Student: How does a nanobody grip a surface where acidic side chains border a hydrophobic patch? Burying a carboxylate is costly unless something replaces its water. The target is a thioredoxin-dependent peroxiredoxin.

Target sequence: MATTNSTKTRELLPIGTQAPDFTLNSTPDQKISLSDFRGRPVVLVFYPADWSPVCGDQVALYNEMHDEFAETNAQVIGISVDGVWCHLAFAKDRNLHFPLLADFEPKGEVSKKYGAYHDDVGESSRSLFVLDAAGVVRWSLLSPDGVNPGAAGILKVLDALSPEQRGSAAAGRAS

Starting nanobody: DVQLQASGGGSVQAGGSLRLSCVASQNIFGAPVTGWYRQVPGSQRERVALIFKDFEYFAGSVEGRFTISRDNAKNSIYLQMNNLKPEDSAVYYCRAAFSEAYWGQGTQVTVSS

This is the structural model for those sequences.
Amino acid sequence: MATTNSTKTRELLPIGTQAPDFTLNSTPDQKISLSDFRGRPVVLVFYPADWSPVCGDQVALYNEMHDEFAETNAQVIGISVDGVWCHLAFAKDRNLHFPLLADFEPKGEVSKKYGAYHDDVGESSRSLFVLDAAGVVRWSLLSPDGVNPGAAGILKVLDALSPEQRGSAAAGRAS
Amino acid sequence: DVQLQASGGGSVQAGGSLRLSCVASQNIFGAPVTGWYRQVPGSQRERVALIFKDFEYFAGSVEGRFTISRDNAKNSIYLQMNNLKPEDSAVYYCRAAFSEAYWGQGTQVTVSS
């Protein structure tokens, strides 16, 4: 009797986990490491592919909410297996205010470390992480294919971070 | 540019309701993010409710008691506040994010016990 052979599923890193560091290209000439953002919250947006309709809508939403994320000093970072030139074209076309990182070679290595990879299709899953200023996972969400997860969950977590978890004095003073 | 005018504040007993209105000088239709913030003197301004695309956000402290809506034909954003509590007392500011964020002047809400 033949049974199912596609039972392997990846689970997202649990809350309380120190997020694994990584270094990925953001442009053909520039790399970004996760550890560069210690001292501020990070929103990691894993997504299947540039140019797909749901990914485009999701990325556009977060781009339009730039100011709302900045109110908590949060850095948004997109991650997919697309190459840097694909990301560059996509980011320019959509006038993105946050970097897209190329989890290209080894393919999906970072996505796999986060449990945010679909082995069956060879793409990052649609997954969200909120990391605090120390790089600790405070919230995560795996979204079904074709479903835009929105931003309400992200904002609730960011707004609930303690001052220590937020990592900076967000109150600026004009002289 | 866009000017926002907030109104509807006032004094009310705990358990009461108020409806805040914010009228924009330009068509609010198409603003990607609109909503309400509040501030108690000596504290930072906090998000209360947002509308963005097909999604809504509510602060945990007001969820289930407040609702938010937008009427693009009237260039208006509304905050319906039910079952008000003394801790809801604050100056409420509307906000619309076009290419830049624009703020209303604020309207005072005072809830007495």

Tutor: The structures and binding changes here are all computed, not observed. Numbering runs sequentially along each chain, without an antibody scheme. The mostly helical site offers acidic E64, D67, E68, E71 and D159, nonpolar L61, M65, A151, A152 and L155, and basic K156. Every substitution is in the nanobody, and each variant is compared with the baseline, the best design so far.

Student: What does F58Y do in CDR2?

Tutor: It is predicted to be harmless, with no real gain, so the baseline stays. F58 only grazes the target's K156, and tyrosine finds no steady partner for its hydroxyl.

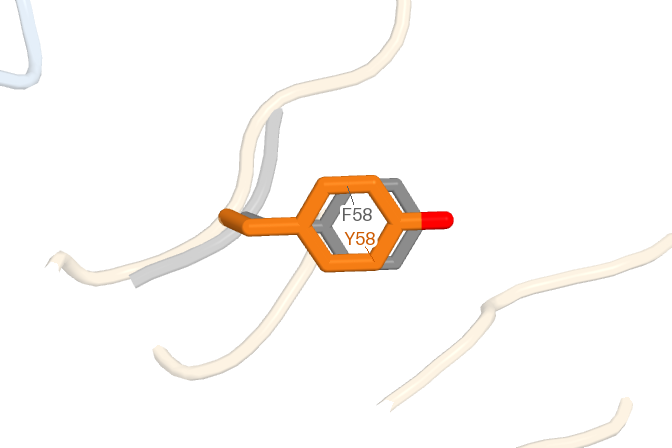
F58Y has no target residue near enough to draw; close-ups show old side chains gray, new ones orange and target residues blue. The close-ups each come from a single predicted structure, whose polar contacts are dashed; the text goes by what most predictions agree on, which may be fewer bonds.

Student: And L50F, in the same loop?

Tutor: It is predicted to be very harmful. L50 lightly touches the target's E68 and L155, and with phenylalanine the complex has no reliable placement. There may be too little room for a rigid ring.

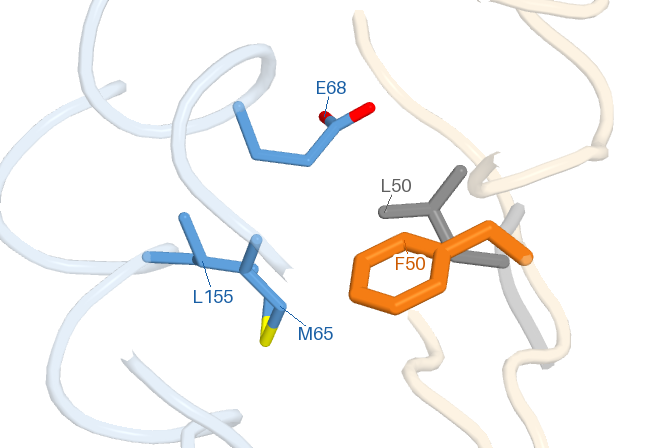
L50F with target residues M65, E68 and L155.

Student: What about P32L, F52L, F55I and R95I together?

Tutor: That variant is predicted to be severely harmful, and its binding mode is uncertain. In the baseline, P32 rests on the target's E64, F52 and F55 share its L61, and R95 forms salt bridges with its D67 and E68. Removing both rings and a charge could be costly, but no substitution can be blamed individually.

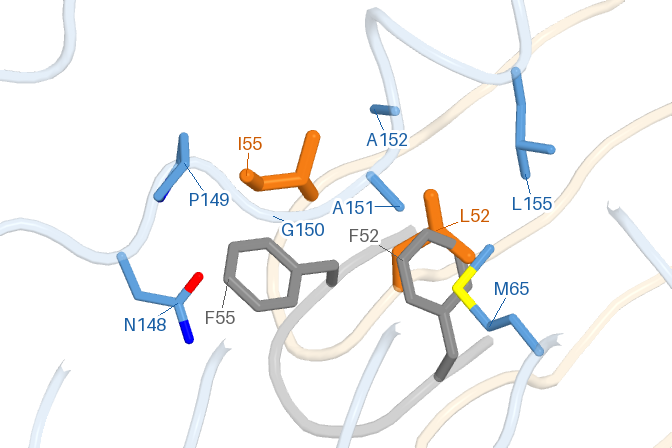
F52L and F55I with target residues including M65, A151 and L155.

Student: How does F58W fare?

Tutor: Tryptophan is predicted to be harmful, leaving no dependable pose. Losing a glancing contact with the target's K156 hardly explains that. Since tyrosine is tolerated, the larger ring may disturb the nanobody itself.

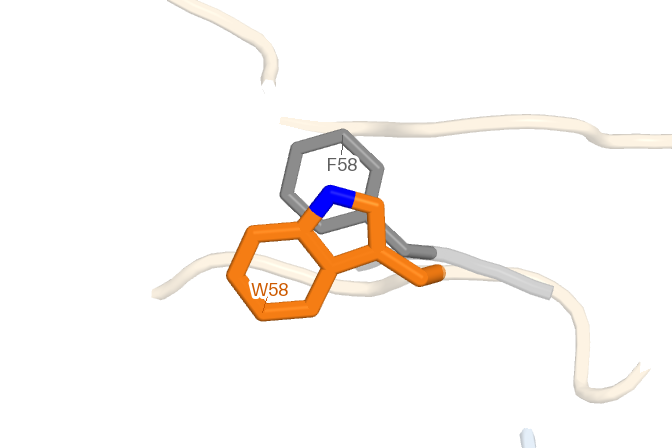
F58W, with no target residue close enough to draw.

Student: What happens with P32R in CDR1?

Tutor: It is predicted to be helpful and becomes the baseline. Arginine actually touches the target's E64 less than proline does. However, the nanobody's V33 and F52 now reach E64, and its R47 reaches L155, while F52 leaves M65 and A151. Positive charge near an acidic helix, or a freer backbone, may account for the gain.

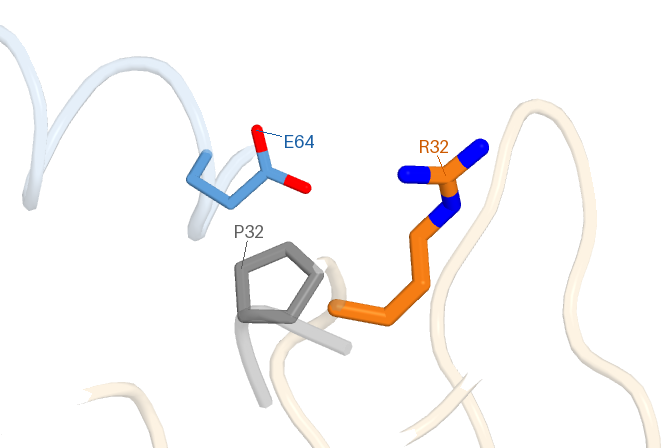
P32R beside the target's E64.

Student: Suppose we add L50W, F55I, Y57W and A97Y.

Tutor: Together they are predicted to be very harmful, with no trustworthy pose. The baseline's F55 covers the target's L61, M65, A151 and A152. Its Y57 lies along A152, L155 and K156 and hydrogen-bonds to D159, while its A97 meets D67. Reshaping those contacts while enlarging position 50 probably spoils the fit.

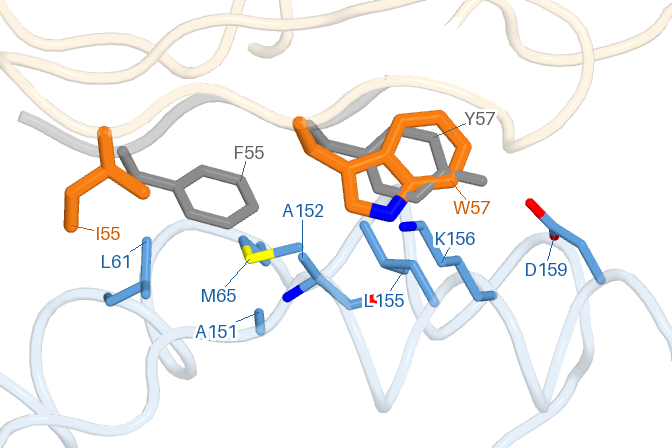
F55I and Y57W, laid onto the earlier design's pose, with target residues including L61, L155 and D159.

Student: And R32P, L50I, Y57F and S99A?

Tutor: This combination is predicted to be harmful. Proline and isoleucine sit against the target's E64 and E68 respectively, and position 99 stays out of contact. F57 keeps tyrosine's packing but cannot hydrogen-bond to the target's D159. The nanobody's Y37 and R47 also shift their polar bonds from E71 to E68, as its R45 picks up E71. The missing hydroxyl may matter, but so may undoing P32R.

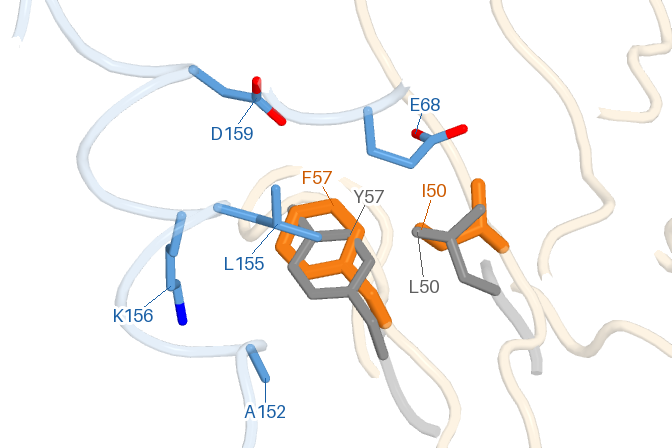
Y57F and L50I with target residues including E68, L155 and D159.

Student: What of F52Q, F55Y, R95L and A97L?

Tutor: The set is predicted to be strongly harmful, and no clear complex emerges. It makes both phenylalanine positions near the target's L61 more polar, removes R95's salt bridges, now to E68 and E71, and puts leucine near D67. That plausibly mismatches both the nonpolar and the acidic surface.

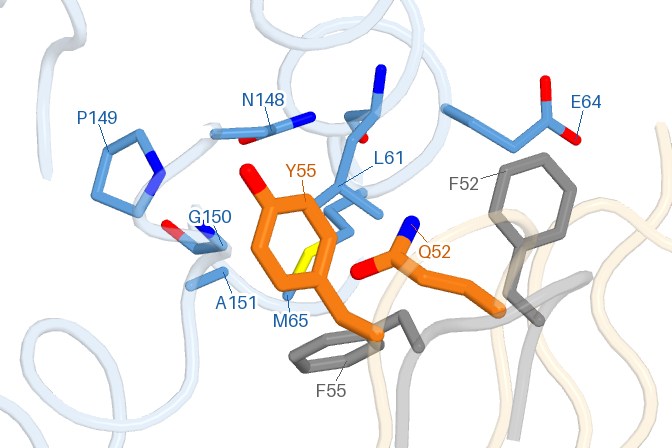
F55Y and F52Q, laid onto the earlier design's pose, with target residues including L61, E64 and M65.

Student: How about E56Y, Y57D, R95T and S99T?

Tutor: These too are predicted to be very harmful, leaving the pose unresolved. E56 merely brushes the target's A152, and S99 has no steady contact. Likelier culprits are aspartate replacing a ring beside the target's negative D159, and threonine giving up R95's salt bridges.

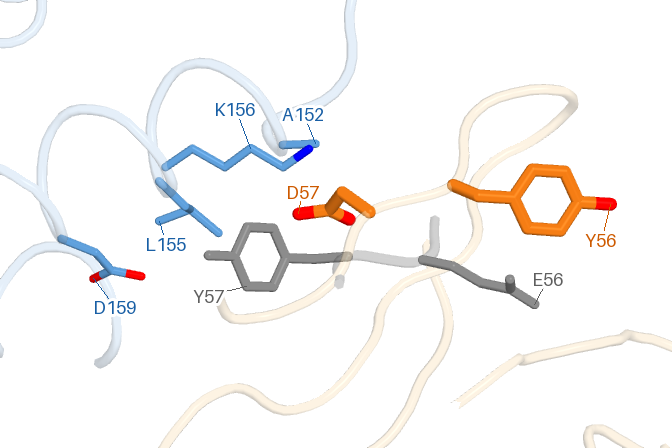
Y57D and E56Y with target residues A152, L155, K156 and D159.

Student: What does A101I do in CDR3?

Tutor: It is predicted to be helpful and joins P32R in the baseline. Alanine scarcely reaches the target's D67, whereas isoleucine settles against it. The nanobody's R32 now salt-bridges to D67 and leans on E64, and its V33 backbone hydrogen-bonds to E64, though R47 leaves L155. The extra bulk may help seat the neighboring loop.

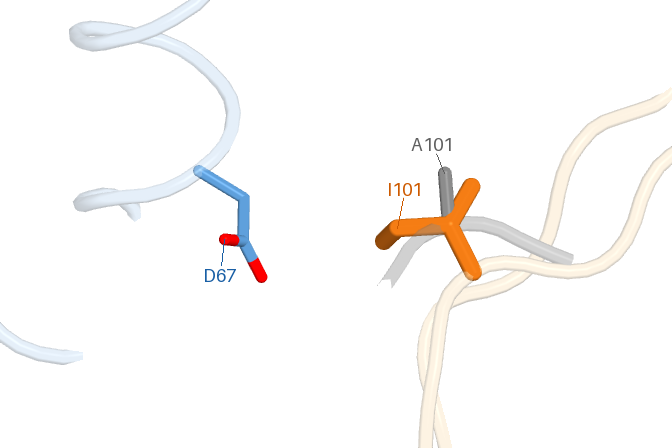
A101I beside the target's D67.

Student: And V33Y, L50V, F52L and F55L?

Tutor: They are predicted to be severely harmful as a group, with no credible pose. V33 sits against the target's E64 and E68, where tyrosine may crowd. The other substitutions shrink side chains facing the target, notably F55 over the nonpolar patch, and could leave gaps.

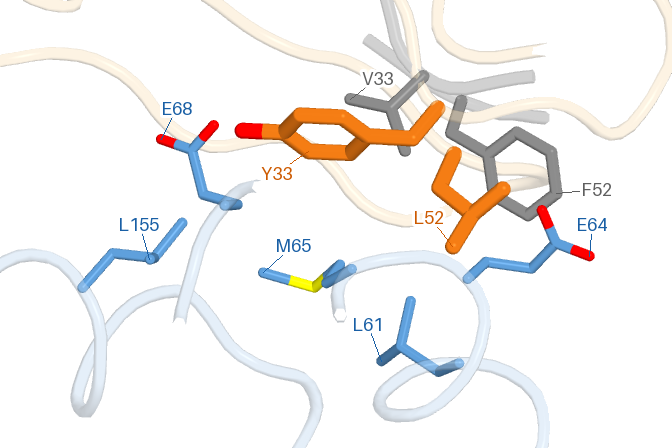
V33Y and F52L with target residues including L61, E64 and E68.

Student: What about Y57L alone?

Tutor: That substitution is predicted to be very harmful, and the nanobody can no longer be placed reliably. Leucine remains hydrophobic but lacks both the flat ring lying along the target's A152, L155 and K156 and the hydroxyl for D159. This isolates position 57 as important, without separating those roles.

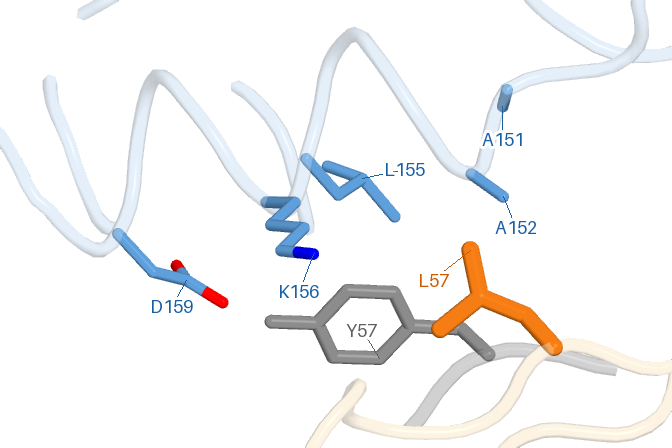
Y57L with target residues including L155, K156 and D159.

Student: Then L50F, F55W, Y57W and F58H?

Tutor: This variant is predicted to be strongly harmful, again without a settled pose. Tryptophans may overfill the spaces that F55 and Y57 occupy around the target's A152. But L50F is already damaging alone in the starting design, so we learn little about the others.

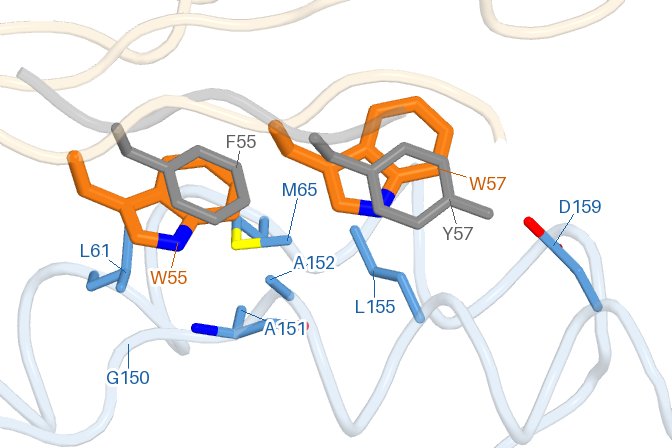
F55W and Y57W with target residues including L61, A152 and D159.

Student: What comes of V33S, F52W, F58E and A97R?

Tutor: The combination is predicted to be helpful, and all four enter the baseline. Serine keeps valine's backbone bond to the target's E64 and adds hydrogen bonds to E64 and E68. Where F52 touches only E64, tryptophan also covers A60 and L61. A97 has no steady contact by now, but arginine salt-bridges to the target's E64, D67 and E68 and hydrogen-bonds to E64's backbone. E58, like phenylalanine, only skims K156. The nanobody's L50 settles against E68, while its R32 gives up D67. Better pairing of the acids is a plausible explanation, though the credit is shared.

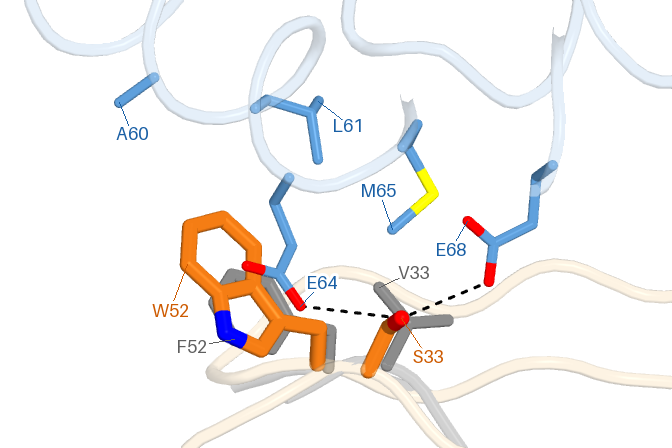
V33S and F52W with target residues including A60, L61, E64 and E68.

Student: And R32K, L50K, Y57N and R97W?

Tutor: That set is predicted to be very harmful, with no convincing pose. Lysine could preserve R32's salt bridge to the target's E64, but tryptophan cannot replace R97's charge pairing. Position 57 also loses its ring and position 50 gains a charge, so several causes are possible.

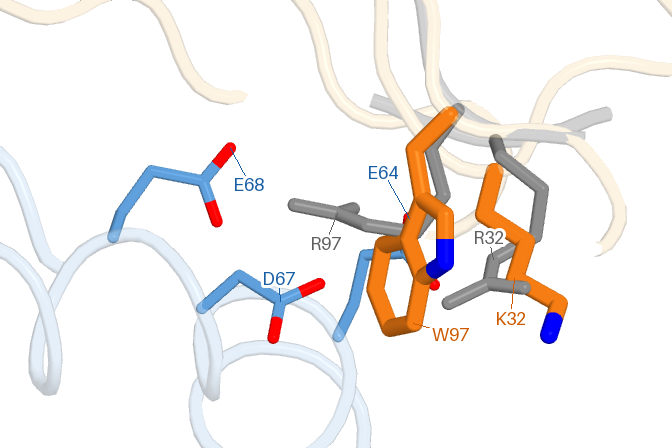
R97W and R32K, laid onto the earlier design's pose, with target residues E64, D67 and E68.

Student: What does F98Y do?

Tutor: It is predicted to be harmless, changing essentially nothing, so F98 stays. Neither ring at this CDR3 position makes steady contact with the target.

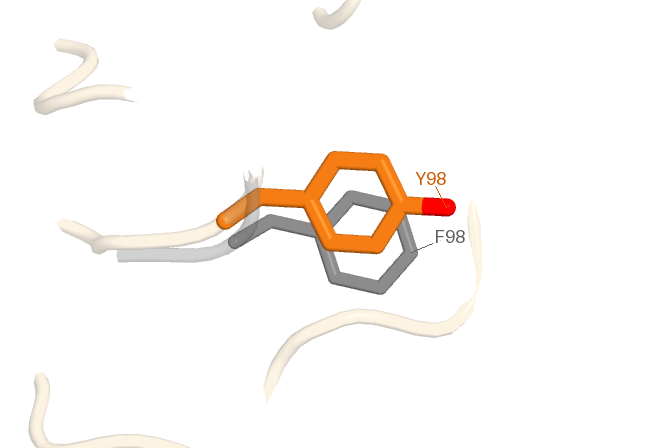
F98Y, with no target residue within drawing range.

Student: Which design is best overall?

Tutor: The one carrying P32R, V33S, F52W, F58E, A97R and A101I. It is predicted to bind far better than the start, with a confidently modelled interface.

Final nanobody: DVQLQASGGGSVQAGGSLRLSCVASQNIFGARSTGWYRQVPGSQRERVALIWKDFEYEAGSVEGRFTISRDNAKNSIYLQMNNLKPEDSAVYYCRARFSEIYWGQGTQVTVSS

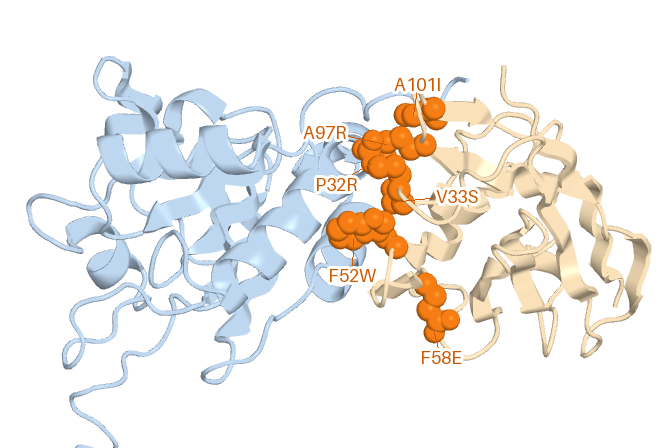
The whole final complex, with the target pale blue, the nanobody pale orange and side chains that differ from the start as orange spheres.

Student: So what does this target want from a binder?

Tutor: The predictions favor positive charges and hydrogen-bond donors along its acidic helix. The nanobody's R32, S33, R95 and R97 serve the target's E64, D67, E68 and E71, with I101 adding bulk against D67. In the framework, Y37 and R47 engage the target's E71, and E63 pairs with its K156.

Over the nonpolar patch they favor aromatic rings: W52 on the target's A60 and L61, F55 across L61, M65, A151, A152 and L155, and Y57 along L155 with its hydroxyl reaching D159.

They disfavor phenylalanine at nanobody position 50, leucine at 57 and tryptophan at 58. Replacing F55 or the interface arginines also looks risky, though that evidence comes only from combined substitutions.